Interviewer: What is the target?

Designer: It is a Wzt C-terminal domain-containing protein from a Chloroflexota bacterium, possibly just one domain of it. The site is mostly strands, mixing small, polar and hydrophobic residues.

Interviewer: The target sequence is: MRTNFAFLCDAAAQGAEGKISALGIGISQLHAQQVPVQRPQMVLVAQIGFDADEAGTKQLSVRLIDADGGNVIQPVDGQIVFNAPDGALSPVAQVMLEFALVTFPQFGVYSVDLSIDEQSIASLPLEVLPLQPSLA

The binder is a nanobody, numbered sequentially along its chain, and it starts as: EVQLVESGGGLVQAGGSLRLSCAASGFPAERAKTTWYRQAPGKEREWVAAILPGNILFYADSVKGRFTISRDNSKNTVYLQMNSLKPEDTAVYYCNVEFIDEPFNYYEYWGQGTQVTVSS

Structure prediction before any mutation:
């Protein structure tokens, strides 16, 4: 399995022919006046290239973790089926998962971690930062 | 016009199998999230299984290993294969569809339900 791309975005929709439309790609920082702060929506999008012998049902895991490895959301555990059409030279599997109303309790560094069959597919950093410095 | 037609329910003895169908028209099922819910008399509706775009699957703990959700894109239909049925599985089963089109409008549809009865 190889990660072709992975990102966080504001919104996504599944299109025809395996295409995903995404708005607001490049989420990496959230600026807030205070914590806790809640983000109404973000979407994890990934495309995974695989060899035909890797086809089949795989375990999917997504975590949003803080700097200490603590979970920020309820862990997501599911399955993904890798389909390789006959004669495909570069089969892909795609992930489009929405996270709504995520609360970040502290300023600092977080990560959205995607794993398939315990292999790390993506680890997407997200920083929660104060708006404009205000000396306390 | 969007329609969801559920079928495949019925009466079956414990240990038996049924396959439920959720046939969709008016939107492409492979681009939607389809979730099966069930509701037993006097109980709250509970989710059972879901299939998302990209063939991402989720199962409730109570049905893992016994139920399989799948989609046939050529028939625009989502299936729930229910094996090793128990009397506790007796309920009305509903399919729910959530679809986001371009330019990002959200739609939700419910079927009318199909009865599953498992006798001991």
């Amino acid at each position: 399995m190889r990660t072709n791309f992975a990102f966080l975005c504001d919104a996504a929709a599944q299109g025809a022919e395996g295409k995903i439309s995404a708005l607001g790609i490049g989420i990496s920082q959230l600026h807030a006046q205070q914590v806790p702060v809640q983000r109404p929506q973000m979407v994890l999008v990934a495309q995974i290239g695989f060899d035909a012998d890797e086809a089949g049902t795989k375990q999917l895991s997504v975590r949003l973790i803080d700097a200490d490895g603590g979970n920020v959301i309820q862990p997501v555990d599911g399955q993904i089926v890798f389909n390789a059409p006959d004669g495909a030279l570069s089969p892909v599997a795609q992930v489009m998962l929405e996270f709504a109303l995520v609360t970040f309790p502290q300023f600092g560094v977080y990560s959205v971690d995607l794993s398939i069959d315990e292999q790390s597919i993506a680890s997407l950093p997200l920083e929660v930062l104060p708006l404009q410095p205000s000396l306390a | 016009e969007v329609q969801l037609v559920e079928s495949g329910g019925g009466l079956v003895q414990a240990g038996g199998s049924l396959r439920l169908s959720c046939a969709a028209s008016g939107f492409p099922a492979e681009r939607a999230k389809t979730t099966w819910y069930r509701q037993a008399p006097g109980k709250e509706r509970e989710w059972v299984a879901a299939i998302l775009p990209g063939n991402i699957l989720f199962y409730a703990d109570s049905v893992k290993g016994r139920f399989t959700i799948s989609r046939d894109n050529s028939k625009n239909t989502v299936y729930l294969q229910m094996n090793s049925l128990k009397p506790e599985d007796t309920a009305v089963y509903y399919c729910n569809v959530e679809f986001i089109d371009e330019p990002f409008n959200y739609y939700e549809y419910w079927g009318q339900g199909t009865q599953v009865t498992v006798s001991s």

Where do our answers come from?

Designer: Every structure and binding outcome here comes from computational prediction, and none is measured.

Interviewer: Take I100→T in the binder's CDR3, where isoleucine rests on target A13. Suppose this edit is present. Does the nanobody become a poorer binder?

Designer: No, it is predicted to be a far better one, and this variant becomes the parent sequence. T100 only grazes target A12 and A13, while binder E102 shifts its packing from S21 to G15. A smaller, more polar residue may let the loop settle, though the contacts hardly explain so large a gain.

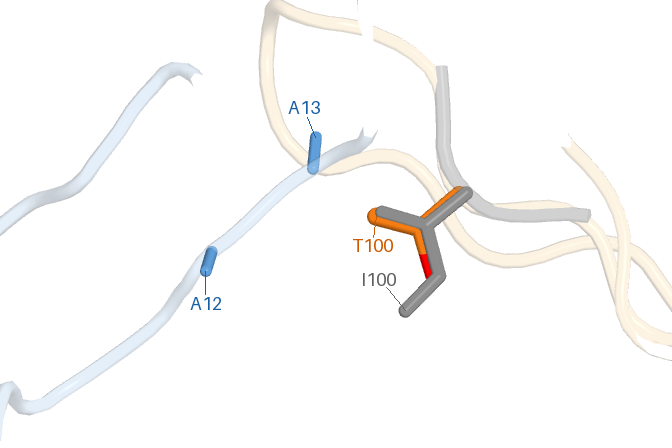
Binder edit I100→T beside target A12 and A13, with the old side chain gray, the new one orange and target residues blue. These views use one predicted model apiece and draw its polar contacts as dashes; the text follows the consensus of the predictions, so the two can differ.

Interviewer: Binder I56, in CDR2, sits against target L60, I80, V95 and L97. Relative to the parent sequence, is I56→Y tighter or looser?

Designer: Far looser, by prediction, so it is dropped. No reliable bound arrangement emerges. A bulky ring with a hydroxyl probably fits poorly among those aliphatic side chains.

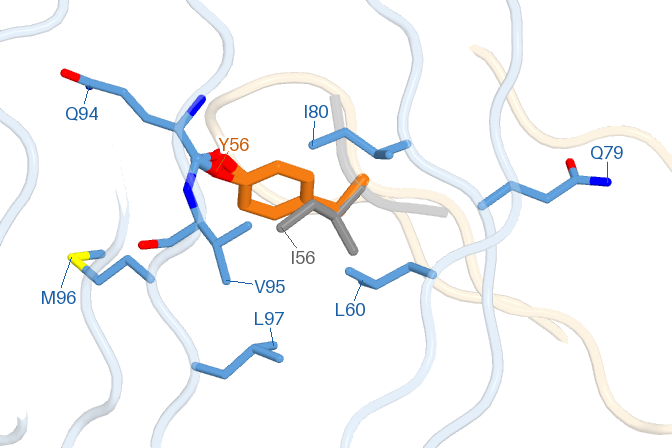
I56→Y with target L60, I80, V95 and L97.

Interviewer: Binder G54 just brushes target I80, V81 and Q94. Might G54→F be expected to bind more poorly?

Designer: No, it should bind better, and it joins the parent sequence. The ring lies against target Q14, G18, I20, Q94 and M96, apparently covering surface that glycine leaves bare. Binder P53 moves from Q14 to M96, and binder R31 loses its hydrogen bond to the Q14 backbone.

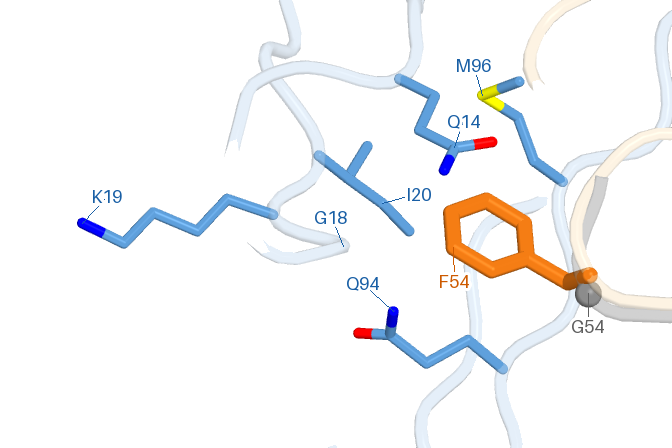
G54→F with target Q14, G18, I20, Q94 and M96.

Interviewer: In CDR1, binder R31 still leans on target Q14 and G15. Would R31→T make a poorer binder?

Designer: No, it is predicted to be about as good, and the parent stays. Threonine keeps only the Q14 contact, suggesting that arginine's length and charge add little.

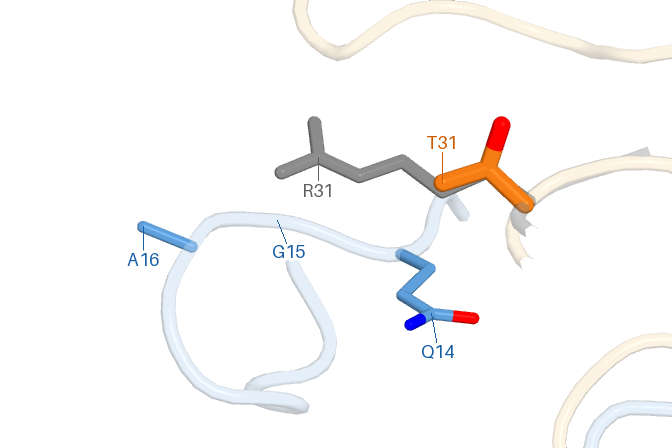
R31→T near target Q14 and G15.

Interviewer: Consider I56→V, E102→T and F104→Y together. Binder I56 occupies its aliphatic patch, E102 touches target G15 and hydrogen-bonds to S21, and F104 covers A11 to A13 and S21 to L23. Tighter or looser?

Designer: Far looser in the prediction, so none is kept. V56 holds only target I80, T102 skims A13, and Y104 retains only L23. Small gains elsewhere seem unable to offset that thinning in both loops, but no single edit can be blamed.

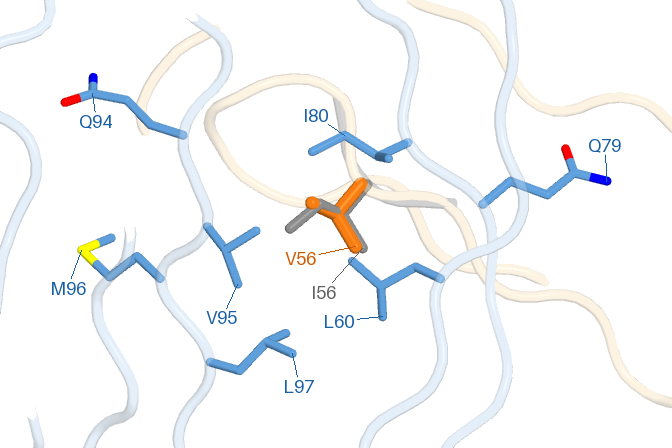
I56→V with target L60, I80, V95 and L97.

Interviewer: What about L52→K, P53→M and D101→S? Binder L52 grazes target L97, P53 rests on M96, and D101 brushes A13. Might binding be poorer?

Designer: Yes, poorer binding is expected, and the parent is unchanged. K52 lies against L97, while M53 and S101 keep the old partners. A charge beside leucine or the loss of proline's rigidity could be costly, but the edits aren't separated.

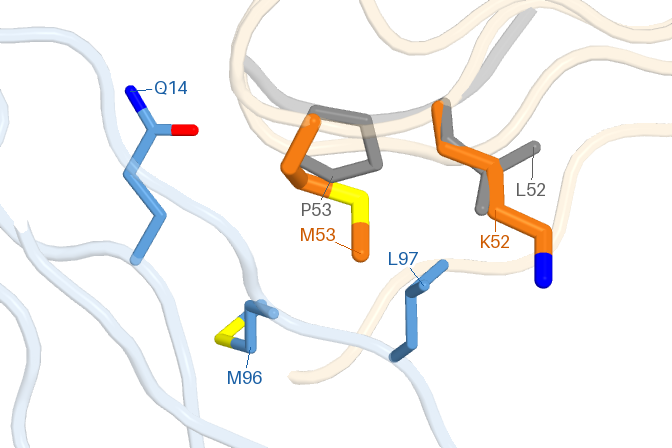
P53→M and L52→K near target Q14, M96 and L97.

Interviewer: Binder E30 lightly touches target Q14, L57 makes a backbone hydrogen bond with Q79, and D101 brushes A13. Suppose E30→D, L57→F and D101→M are present. Is it a poorer binder?

Designer: Yes, a far poorer one by prediction, so all are discarded. D30 still grazes Q14, and F57 keeps the backbone bond while adding packing against Q79 and V81. M101 has no lasting contact, and binder E102 leaves G15. These changes don't explain the size of the drop.

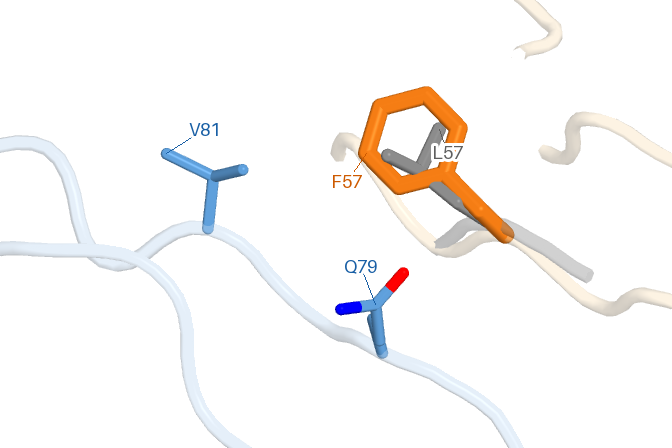
L57→F beside target Q79 and V81.

Interviewer: Now R31→Y, P103→D and E108→D. Binder R31 meets target Q14 and G15, and the other two have no stable contact. Is this variant tighter or looser?

Designer: Tighter, as modelled, and all three enter the parent sequence. Y31 keeps both contacts and hydrogen-bonds to the G15 backbone. Neither aspartate engages the target, and binder F104 loses A13. The new bond might help, but so might an indirect effect on CDR3.

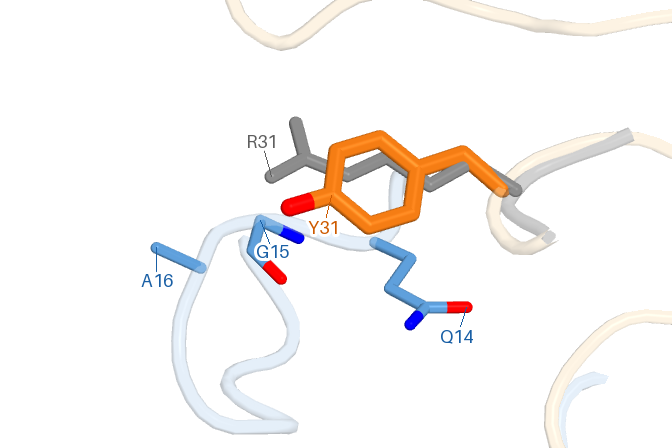
R31→Y near target Q14, G15 and A16.

Interviewer: Binder F54 spans target Q14, G18, I20, Q94 and M96. Might F54→L bind more poorly?

Designer: Yes, poorer binding is expected, so phenylalanine stays. Leucine reaches Q14, I20 and Q94 but misses G18 and M96. Hydrophobicity alone seems insufficient without the ring's breadth.

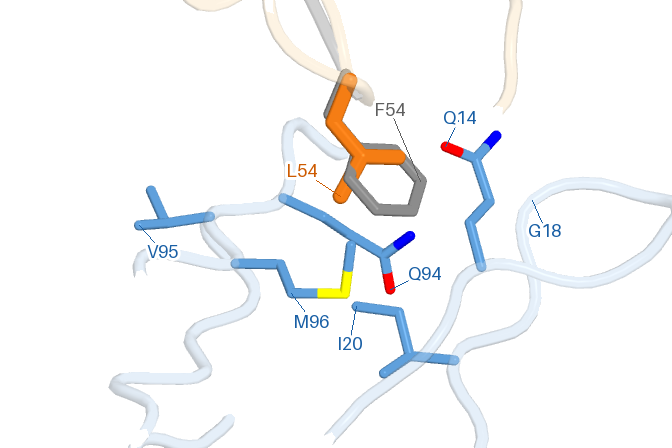
F54→L with target Q14, G18, I20, Q94 and M96.

Interviewer: Suppose that same ring is replaced through F54→T. Does that give a poorer binder?

Designer: Yes, the prediction is poorer, and the edit is dropped. Threonine lies against only target Q94 and V95. Binder Y31 also loses its bond to G15, and N55 its packing against V81. This side chain is probably too short to bridge the patch.

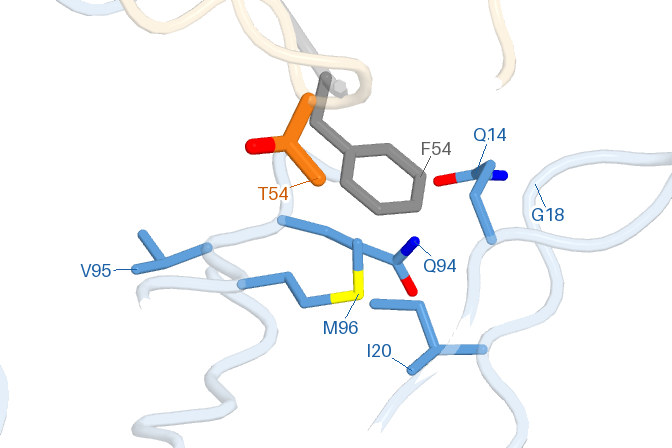
F54→T with target Q14, I20, Q94, V95 and M96.

Interviewer: Combine F54→N, Y59→S and F104→Y. Binder F54 covers that patch, Y59 skims target Q79, and F104 lies over A11, A12 and S21 to L23. Tighter or looser than the parent?

Designer: Far looser by prediction, so the parent stands. N54 hydrogen-bonds to target Q14 and Q94 but leaves G18, I20 and M96. S59 has no lasting contact, and Y104 bonds to the backbone of S21 and A22. The new hydrogen bonds apparently can't replace hydrophobic coverage, though each edit's share is unknown.

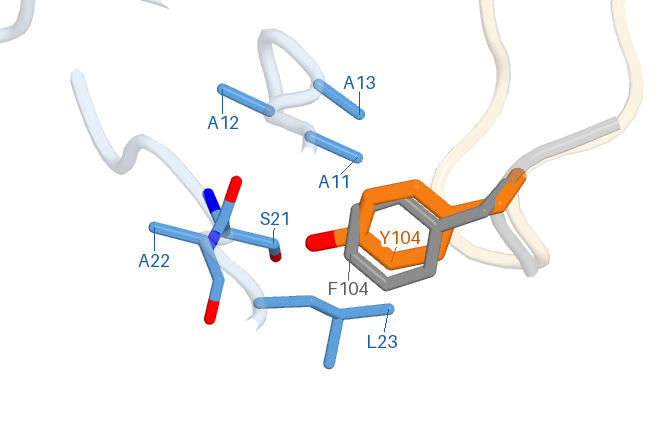
F104→Y with target A11, A12, S21, A22 and L23.

Interviewer: Of binder A29, E30 and F99, only E30 even grazes the target, at Q14. Might A29→V, E30→G and F99→R together weaken binding?

Designer: No, predicted binding is similar, and the parent stays. G30 still brushes Q14, the others remain uninvolved, and binder Y31 loses its bond to G15. These positions seem peripheral.

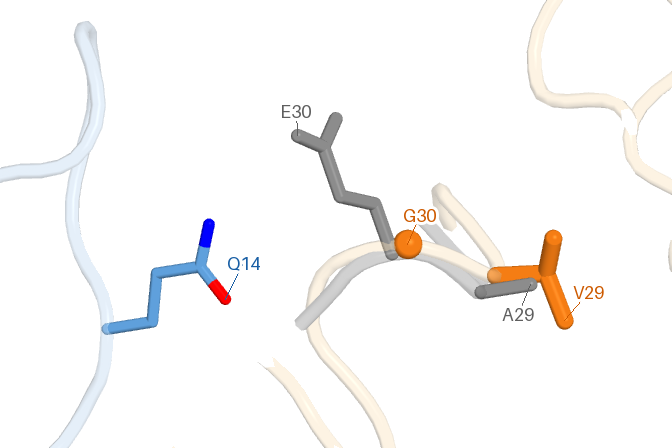
E30→G and A29→V near target Q14.

Interviewer: Binder Y31 touches target Q14 and G15 and bonds to the G15 backbone. Suppose Y31→R restores arginine. Is the binder poorer?

Designer: No, it is computed to be about as good, and tyrosine remains. Arginine keeps the packing without the bond, and binder E102 loses its bond to S21. So the earlier gain may owe something to P103→D or E108→D, although neither is tested alone.

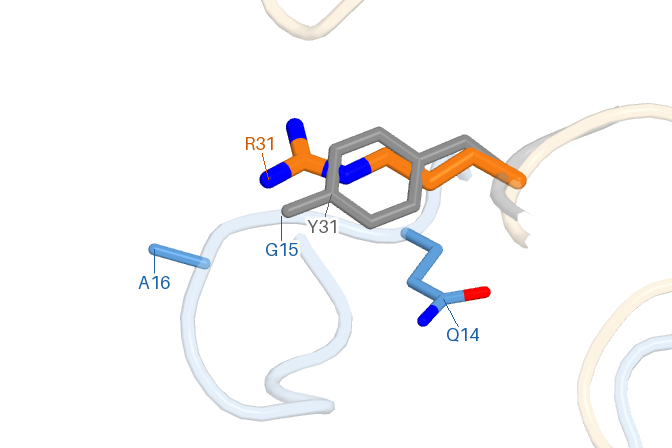
Y31→R near target Q14, G15 and A16.

Interviewer: Binder D101 makes only slight contact with target A13. Is D101→W tighter or looser?

Designer: Looser, as modelled, and it isn't kept. Tryptophan lies against target Q14 and G15, and binder T100 and E102 gain backbone bonds with Q14. However, binder Y31 loses G15 and P53 loses M96. The large ring may displace its neighbours at a net cost.

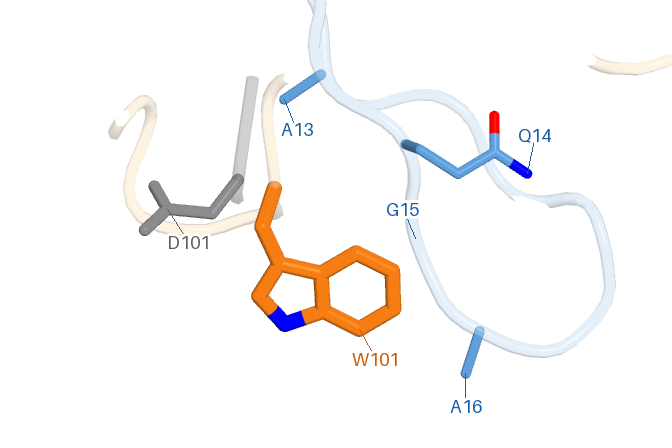
D101→W with target A13, Q14, G15 and A16.

Interviewer: In the present parent, binder I56 still nestles against target L60, I80, V95 and L97. Might I56→Y bind more poorly here?

Designer: Yes, far poorer binding is expected, and isoleucine stays. Again no trustworthy placement appears, so the intervening edits seem to make no room for tyrosine.

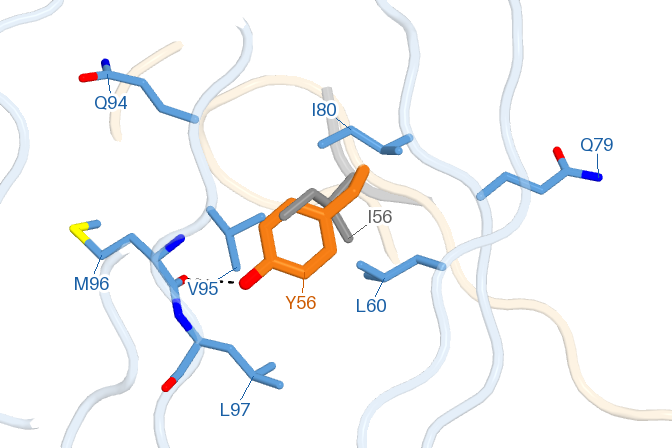
I56→Y with target L60, I80, V95 and L97.

Interviewer: Binder F104 covers target A11, A12 and S21 to L23. Suppose F104→H is present. Is it a poorer binder?

Designer: Yes, poorer by prediction, so the edit is dropped. Histidine keeps A11, A12 and L23 and hydrogen-bonds to S21, but it misses A22, and binder E102 loses its own bond to S21. This alanine and leucine surface probably prefers a nonpolar ring.

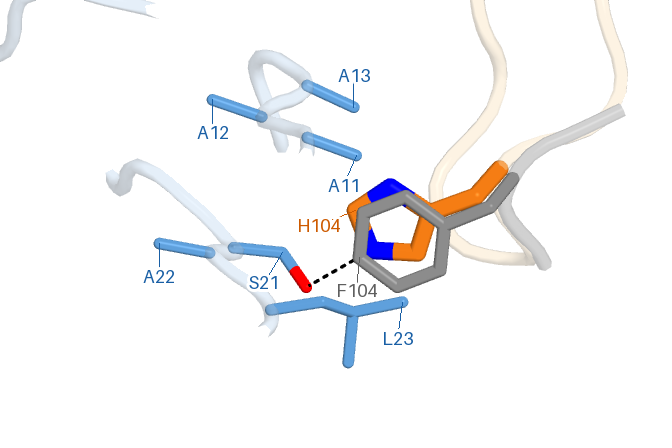
F104→H with target A11, A12, S21, A22 and L23.

Interviewer: Binder Y59 skims target Q79. Relative to the parent, is Y59→F tighter or looser?

Designer: Neither; predicted affinity matches the parent's, and tyrosine stays. Phenylalanine brushes Q79 too, so the hydroxyl appears dispensable.

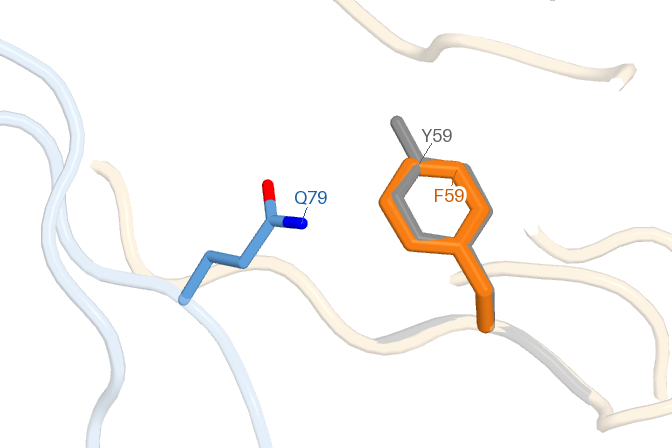
Y59→F beside target Q79.

Interviewer: Binder Y31 rests on target Q14 and G15, with its bond to the G15 backbone. Might Y31→F bind more poorly?

Designer: No, binding should be similar, and the parent is retained. The packing survives without the hydrogen bond, which therefore seems to add little.

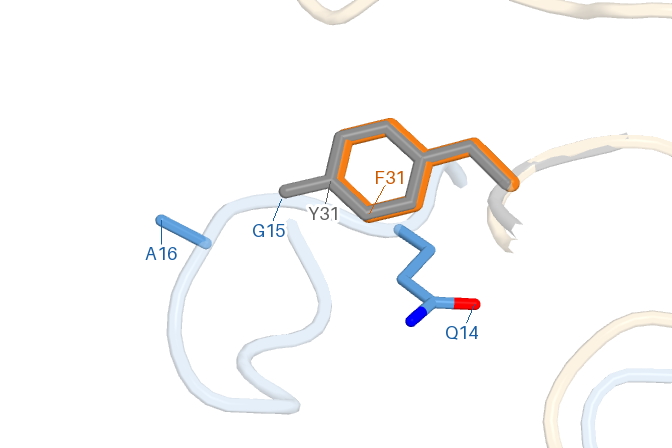
Y31→F near target Q14, G15 and A16.

Interviewer: Which design comes out best overall?

Designer: The one carrying R31→Y, G54→F, I100→T, P103→D and E108→D. It is predicted to bind far better than the start, with a confidently modelled interface. Its sequence is: EVQLVESGGGLVQAGGSLRLSCAASGFPAEYAKTTWYRQAPGKEREWVAAILPFNILFYADSVKGRFTISRDNSKNTVYLQMNSLKPEDTAVYYCNVEFTDEDFNYYDYWGQGTQVTVSS

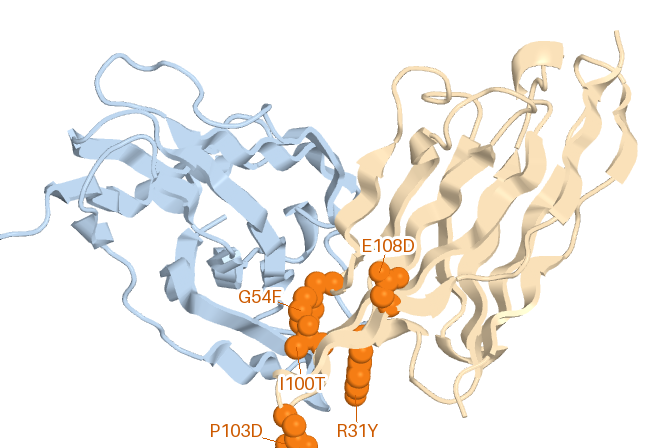
The final complex, with the target pale blue, the binder pale orange and side chains that differ from the start as orange spheres.

Interviewer: What does this target want from a binder?

Designer: The predictions favor a hydrophobic CDR2 lying along the target's strand. Binder N55 and L57 make backbone bonds with target V81 and Q79, and F58 covers V76 to G78 and L97. Position 54 does best with a broad aromatic ring reaching I20 and M96, and position 56 with isoleucine against L60, I80, V95 and L97.

In CDR3, they favor threonine over isoleucine at 100 and phenylalanine at 104, over target A11, A12 and S21 to L23, with E102 bonding to S21 alongside. Position 31 tolerates varied side chains, and 59 can lose its hydroxyl.

They argue against tyrosine at 56, smaller residues at 54, tryptophan at 101 and histidine at 104. On this surface, extra hydrogen bonds are not predicted to make up for lost hydrophobic fit.